Interviewer: The target is a maltose/galactoside acetyltransferase domain-containing protein from Mucorales: MATTEKQKMLAGEHYFAYDEELNKDRGEATSKMAVLNAATTDNEQRLAAEALFGRVGTGCYVRPNFRCDYGYNIMLGDNVTINYDCVFLDCGKITIGDHTDLGPGVHVYAVTHPLNPDDRKTQLEQGKDVIIGEGCWIGGGAIICPGVTIGNGSTIGAGAVVTKDIPDNVLAVGNPAKVVKSVK

The starting design is a 66-residue minibinder: SERRRALREWARADYRMLLEAFEDYDDEEFVRLARDSLFGPDGKTGYLARMGFSEEERARMRARFR

In silico complex, binder last:
């Protein structure tokens, strides 16, 4: 049986991004994002987030204008806050643990393209999962690069660019982000 | 607007957290990395500018940040 491009994406393999099924899925996510971003009550926002995300726990708060590719690759724990203007490129899975707060304009990039320009002509992409632990504070304007894990209880300074895994219970700042000290 | 005010309030919390975290920190390289993220290397392109702080406001905030 032939493996679909969606199956390849979900398996973390290289896949063709302009596949018809994936184009349709992104169109559906666009519609669901529109509902989420237009929500004016907490109940409307909650229902829209449940429709868009692959998982959303209780007590989550998602401010407009949220943007993502698919939605169903995003897994939120309980009591997660996603502030204004966050962008999640969820071609790989994005997992956020309980009680984590993202500041405004945080970008999470769970996708890569080949570095070789000839390979890029193939229109291939690959998901690279991002994991943000529980109890984190992700400062506004931070960029979380593909394949990064941010450990539990850690704080990312505003505007930082996180290019490597961050251990538990530290403060990391700057571009590229570097561990400054323990916060425990 | 409410959104603009909320963005600025959150950004002040981000700024205050870093201000406090570096109050007694003695490695200037990391202080500079945090400062450049908040204000940009040129003082015009950082996080606080994107959150709508004026040039005058950012100059005052930068002066307080080592």
């Amino acid at each position: 049986m032939a493996t679909t491009e969606k199956q390849k994406m979900l398996a973390g393999e290289h896949y063709f991004a302009y596949d018809e099924e994936l184009n349709k899925d992104r169109g559906e996510a666009t519609s669901k994002m529109a509902v989420l971003n237009a929500a004016t009550t907490d109940n409307e926002q909650r229902l829209a987030a449940e429709a868009l995300f692959g998982r959303v726990g209780t007590g989550c708060y998602v401010r407009p204008n949220f943007r993502c590719d698919y939605g169903y690759n995003i897994m939120l724990g309980d009591n997660v806050t996603i502030n204004y203007d966050c962008v999640f490129l969820d071609c790989g899975k994005i997992t956020i643990g309980d009680h984590t707060d993202l500041g405004p304009g945080v970008h999470v990039y769970a996708v890569t393209h080949p570095l070789n320009p000839d390979d890029r002509k193939t229109q291939l992409e690959q998901g690279k999962d991002v994991i943000i632990g529980e109890g984190c504070w992700i400062g506004g304007g931070a960029i979380i690069c593909p394949g990064v894990t941010i450990g539990n209880g850690s704080t990312i300074g505003a505007g930082a660019v996180v290019t490597k895994d961050i251990p538990d219970n530290v403060l990391a700042v700057g571009n590229p982000a570097k561990v400054v000290k323990s916060v425990k | 607007s409410e959104r603009r005010r909320a963005l600025r309030e959150w950004a002040r919390a981000d700024y205050r957290m870093l201000l406090e975290a570096f109050e007694d920190y003695d490695d200037e390289e990391f202080v500079r990395l945090a400062r450049d993220s908040l204000f940009g290397p040129d003082g015009k392109t950082g996080y606080l500018a994107r959150m709508g702080f004026s040039e005058e406001e950012r100059a005052r905030m930068r002066a307080r940040f080592r």

Where do they meet?

Designer: Binder helix 1 runs from target Tyr84 and Pro104, past Trp137 and glycine-rich loops, to strands bearing Leu171 and Val180. Helix 2 also meets those strands, while helix 3 rests against the loops. Every structure and binding outcome here is a computational prediction, not a measurement.

Interviewer: Binder Phe30, in helix 2, lies against target Lys178 and Val180. What is the expected effect of p.Phe30Leu?

Designer: It is expected to enhance binding greatly, and this variant becomes the incumbent. Leucine touches the same two residues, so the contacts don't explain the gain. A smaller hydrophobic side chain may simply fit more comfortably.

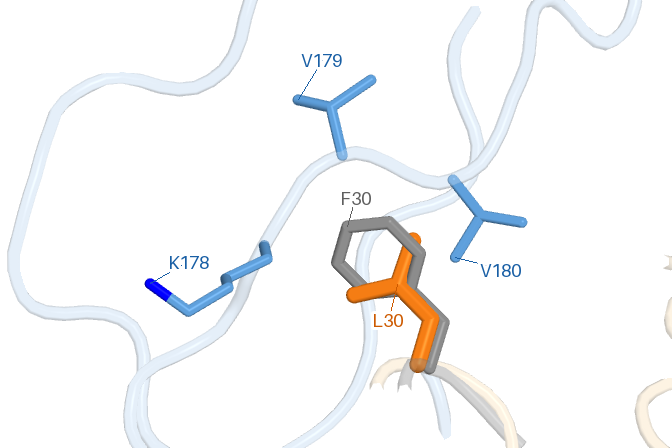
The p.Phe30Leu change, with the old side chain gray, the new one orange, and target Lys178, Val179 and Val180 blue. The close-ups each come from a single predicted structure, whose polar contacts are dashed; the description keeps to bonds found in a majority of the models.

Interviewer: In the incumbent, Trp10 of helix 1 touches target Asp101, Gly103 and Pro104, while loop residue Tyr25 contacts target Val180 and hydrogen-bonds to its backbone. How does p.Trp10Lys/p.Tyr25Phe alter the interaction?

Designer: The predicted interaction is diminished. Lys10 forms a salt bridge with Asp101 and keeps Pro104 but loses Gly103, and Phe25 touches Val180 without the hydrogen bond. Binder Asp14 and Leu33 also lose contact with target Gly139 and Lys178, respectively. The new charge may not compensate for the broad ring, though neither change is isolated.

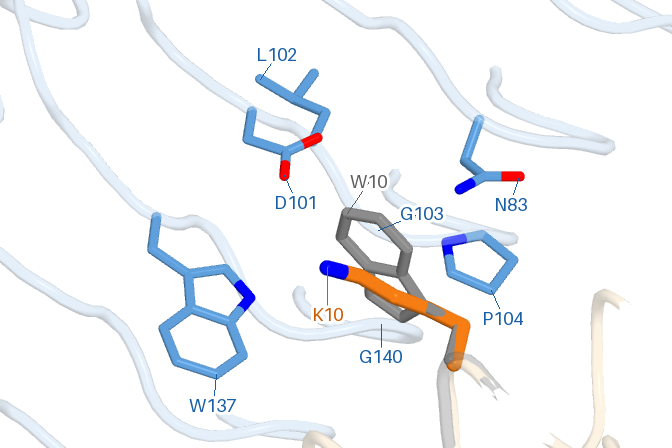
The p.Trp10Lys change near target Asp101, Gly103 and Pro104.

Interviewer: Binder Tyr47, in helix 3, covers target Gly140, Gly141 and Ala158. How does p.Tyr47Phe change affinity?

Designer: It probably lowers it sharply, according to the prediction, which finds no reliable placement for the binder. Only the hydroxyl is removed, suggesting that it matters, although tyrosine's contacts don't reveal why.

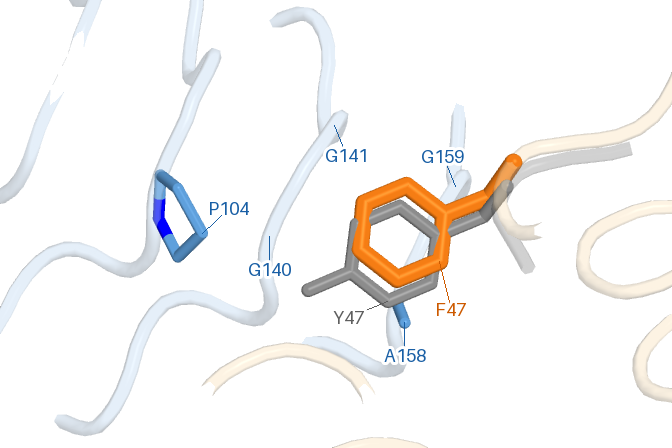
The p.Tyr47Phe change beside target Gly140, Gly141 and Ala158.

Interviewer: Binder Arg3 rests on target Tyr84 and forms a salt bridge with Asp85, while Leu38 in helix 2 grazes target Ala158. With p.Arg3Pro/p.Leu38Phe, does the binder become less sticky?

Designer: Yes, it is predicted to be far less sticky, and its position is uncertain. Proline cannot make that salt bridge and phenylalanine might crowd its surroundings, so either could be responsible.

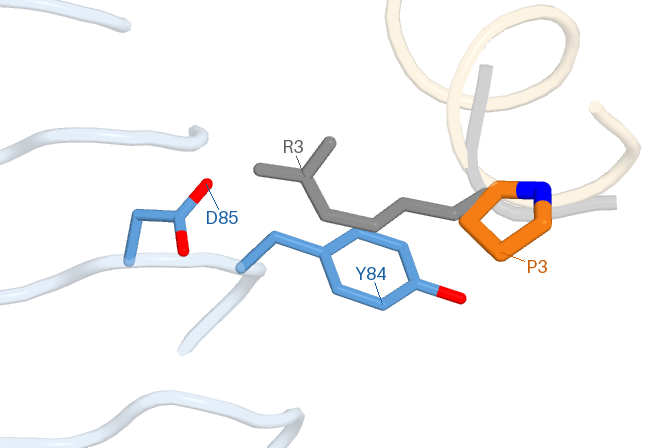
The p.Arg3Pro change near target Tyr84 and Asp85, with the variant laid onto the earlier design's pose.

Interviewer: Back to binder Trp10, over target Asp101, Gly103 and Pro104. Does p.Trp10Met weaken or strengthen the grip?

Designer: It weakens the modelled grip greatly. Methionine keeps Pro104 but otherwise touches target Asn83 and Tyr84. Binder Asp14 loses its hydrogen bond to target Trp137 and its contact with Gly139. Both replacements for Trp10 disturb Asp14, so I infer that the flat ring helps seat this stretch of helix.

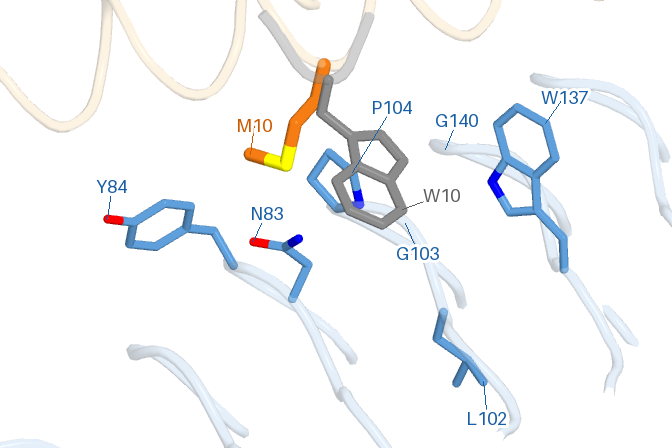
The p.Trp10Met change among target Asn83, Tyr84, Pro104 and Trp137.

Interviewer: Binder Ala21, late in helix 1, hydrogen-bonds through its backbone to target Lys181. What should we expect from p.Ala21Tyr?

Designer: It is expected to diminish binding. Tyrosine reaches target Leu171, Lys181 and Val183, but the hydrogen bond disappears. Its bulk may push the backbone out of position.

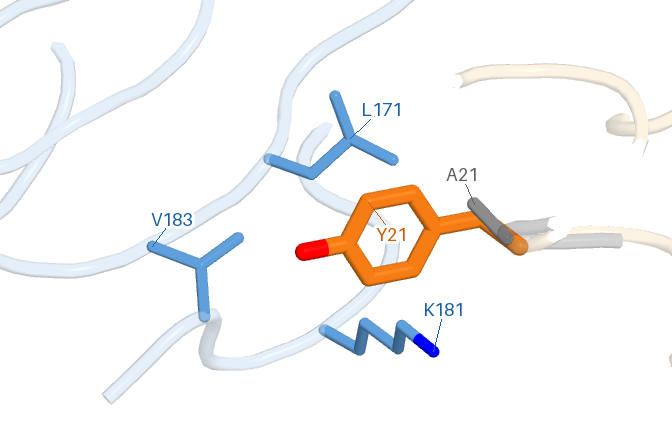
The p.Ala21Tyr change beside target Leu171, Lys181 and Val183.

Interviewer: Binder Arg50, in helix 3, only brushes target Gly141. What does p.Arg50Tyr do to the interaction?

Designer: The computed interaction is greatly diminished, with no dependable bound arrangement. Such a slight original contact doesn't explain that. Perhaps arginine supports the binder's own fold.

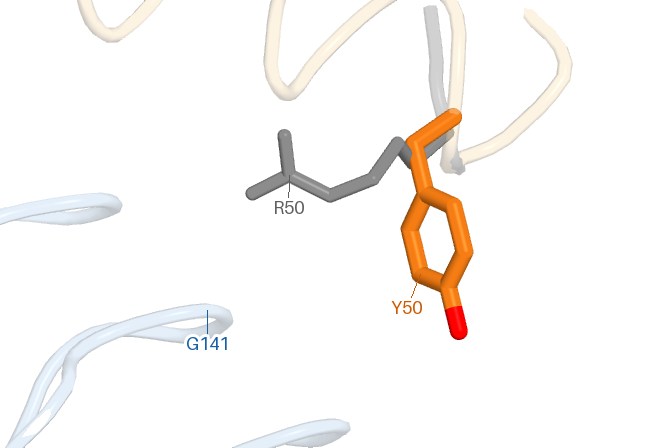
The p.Arg50Tyr change near target Gly141.

Interviewer: Binder Met17, in helix 1, lies across target Trp137, Thr155 and Leu171, and binder Leu30 meets target Lys178 and Val180. How does p.Met17Ser/p.Leu30Met affect affinity?

Designer: Predicted affinity falls steeply. Ser17 retains only Trp137, and Met30 only Lys178. Both positions give up hydrophobic contact, which plausibly accounts for the loss, but their shares can't be separated.

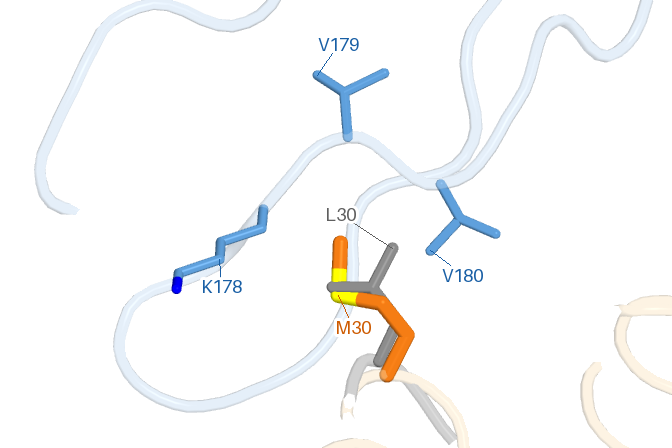
The p.Leu30Met change beside target Lys178, Val179 and Val180.

Interviewer: In helix 1, Ala13 skims target Trp137, and Ala21 has its backbone bond to target Lys181. Is the binder less sticky with p.Ala13Ser/p.Ala21Ile?

Designer: Yes, much less sticky in the prediction, with no trustworthy contacts to inspect. Both replacements favor helices less than alanine does. Bulk at position 21 may again be unwelcome, though serine could contribute too.

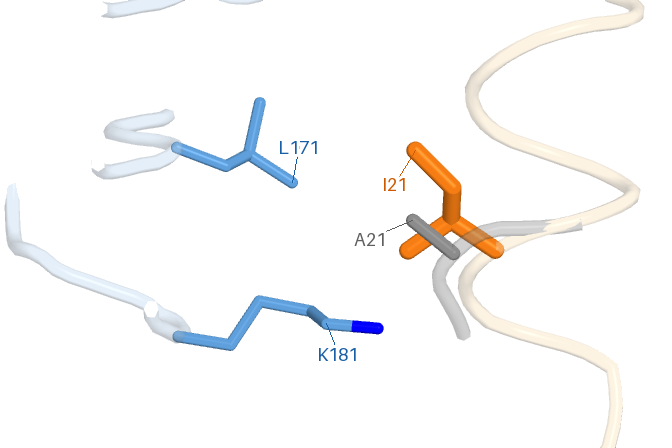
The p.Ala21Ile change near target Leu171 and Lys181.

Interviewer: Leu7 in helix 1 sits against target Tyr84 and Pro104, and Met51 in helix 3 also touches that proline. Does p.Leu7His/p.Met51Leu tighten or loosen the grip?

Designer: It loosens the predicted grip considerably, leaving the binder's placement unresolved. The more polar histidine may suit that hydrophobic patch poorly, or branched leucine may fit worse than methionine.

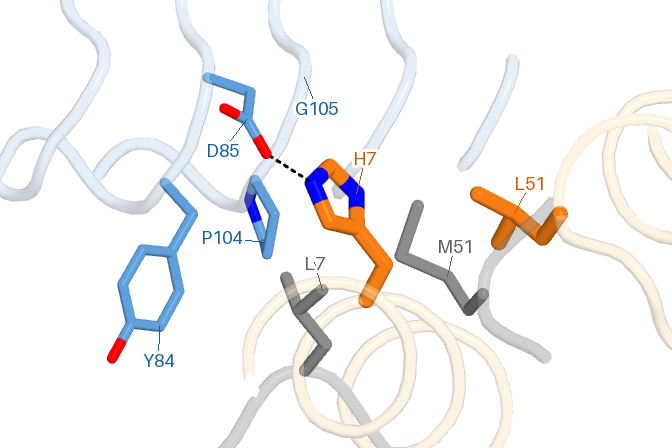
The p.Leu7His/p.Met51Leu changes around target Tyr84 and Pro104.

Interviewer: Binder Leu18, in helix 1, contacts target Gly157 and Leu171. What effect is expected from p.Leu18Val?

Designer: It is expected to diminish binding greatly, and no convincing complex emerges. Valine is shorter and branches nearer the backbone, so it may both fall short of the target and destabilize the helix.

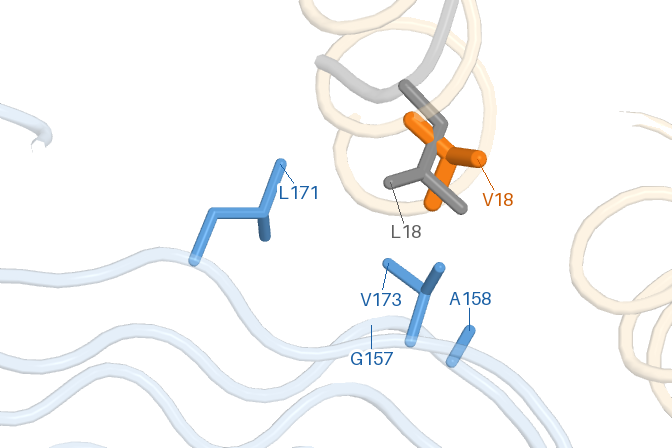
The p.Leu18Val change among target Gly157, Ala158, Leu171 and Val173.

Interviewer: Binder Asp14, midway along helix 1, hydrogen-bonds to target Trp137 and the Gly140 backbone, and touches Gly139 and Ala158. How does p.Asp14Ile alter the interaction?

Designer: The modelled interaction is severely diminished, and the binder can't be placed with confidence. Isoleucine's side chain can accept neither hydrogen bond, so the change likely removes a polar anchor.

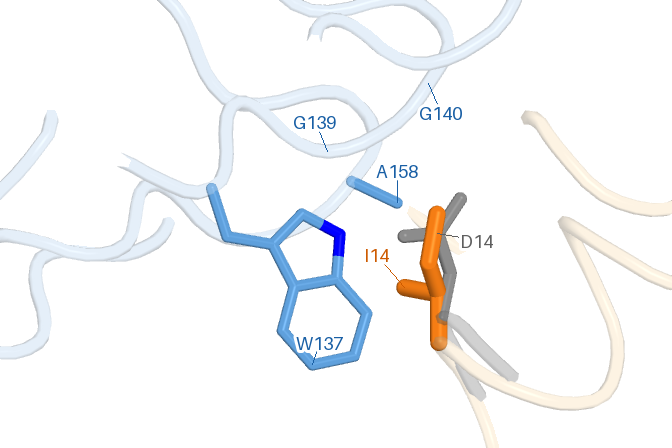
The p.Asp14Ile change near target Trp137, Gly139, Gly140 and Ala158, with the variant laid onto the earlier design's pose.

Interviewer: Binder Leu30 meets target Lys178 and Val180, while binder Tyr47 covers target Gly140, Gly141 and Ala158. What happens to affinity with p.Leu30Glu/p.Tyr47Phe?

Designer: It is predicted to drop a long way. Glu30 keeps only Val180, forming no salt bridge with Lys178. Phe47 retains tyrosine's contacts here, but binder Trp10 loses target Gly103 and binder Leu18 loses target Leu171. Since p.Tyr47Phe fares badly alone, the cost of glutamate is unclear.

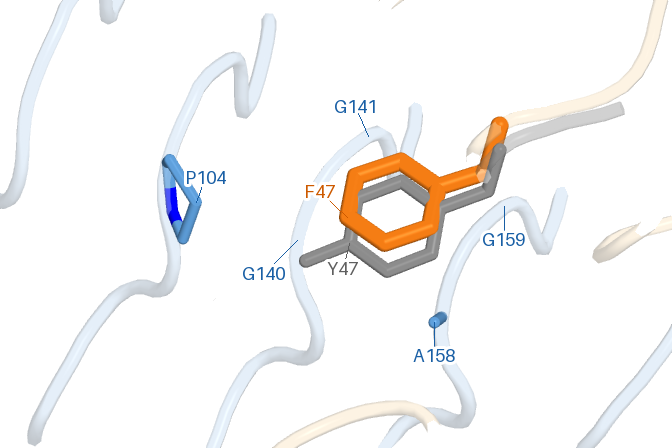
The p.Tyr47Phe change near target Gly140, Gly141 and Ala158.

Interviewer: Binder Leu7 touches target Tyr84 and Pro104, and binder Leu18 touches target Gly157 and Leu171. Does p.Leu7Ser/p.Leu18Ala make the binder less sticky?

Designer: Yes, it is computed to be far less sticky, with no clear docking position. Shortening both leucines probably strips hydrophobic support from two parts of helix 1.

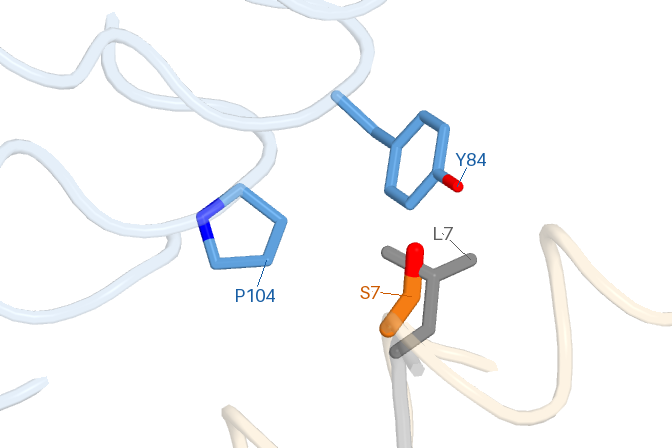
The p.Leu7Ser change beside target Tyr84 and Pro104.

Interviewer: Binder Ala6, in helix 1, scarcely reaches target Tyr84, while binder Tyr25 contacts target Val180 and bonds to its backbone. Does p.Ala6Glu/p.Tyr25Val weaken or strengthen the grip?

Designer: It strengthens the predicted grip greatly, making this variant the incumbent. Glu6 forms a salt bridge with target Arg63, and both lies against and hydrogen-bonds to Tyr84. Val25 keeps the Val180 contact without the hydrogen bond, and binder Asp24 gains a salt bridge with target Lys181. Charge pairs near both ends of helix 1 may secure it, though neither change can be credited alone.

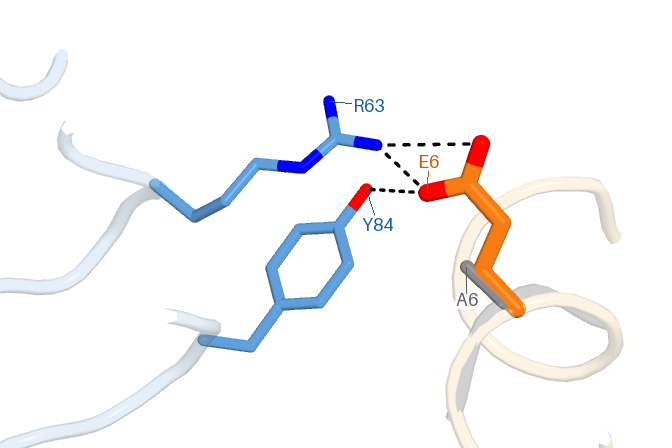
The p.Ala6Glu change beside target Arg63 and Tyr84.

Interviewer: Which design is best overall?

Designer: The one carrying p.Ala6Glu/p.Tyr25Val/p.Phe30Leu. It has a confidently modelled interface and is predicted to bind far better than the start: SERRRELREWARADYRMLLEAFEDVDDEELVRLARDSLFGPDGKTGYLARMGFSEEERARMRARFR

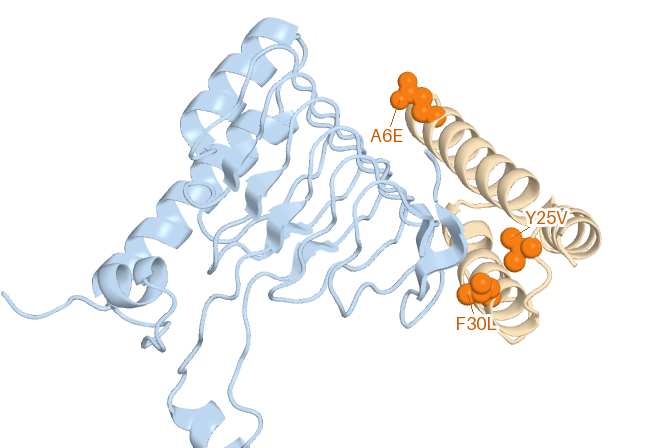
The whole final complex, with the target pale blue, the binder pale orange, and side chains that differ from the start as orange spheres.

Interviewer: What does this target want from a binder?

Designer: The predictions favor a helix with hydrophobic contacts around a polar anchor. Single changes support the binder's broad Trp10 ring over target Gly103 and Pro104, its Asp14 accepting hydrogen bonds from target Trp137 and Gly140, and its Leu18 reaching target Gly157 and Leu171. They also favor a small Ala21, leucine over phenylalanine at position 30, Tyr47 with its hydroxyl, and arginine over tyrosine at 50.

Paired changes suggest, less certainly, keeping the binder's hydrophobic Leu7 and Met17, with valine acceptable at 25. At the edges, they favor binder Arg3, Glu6 and Asp24 pairing with target Asp85, Arg63 and Lys181, respectively. The predictions argue against shortening the hydrophobic side chains along helix 1, making its polar anchor nonpolar, or adding bulk at position 21 merely to touch more of the target.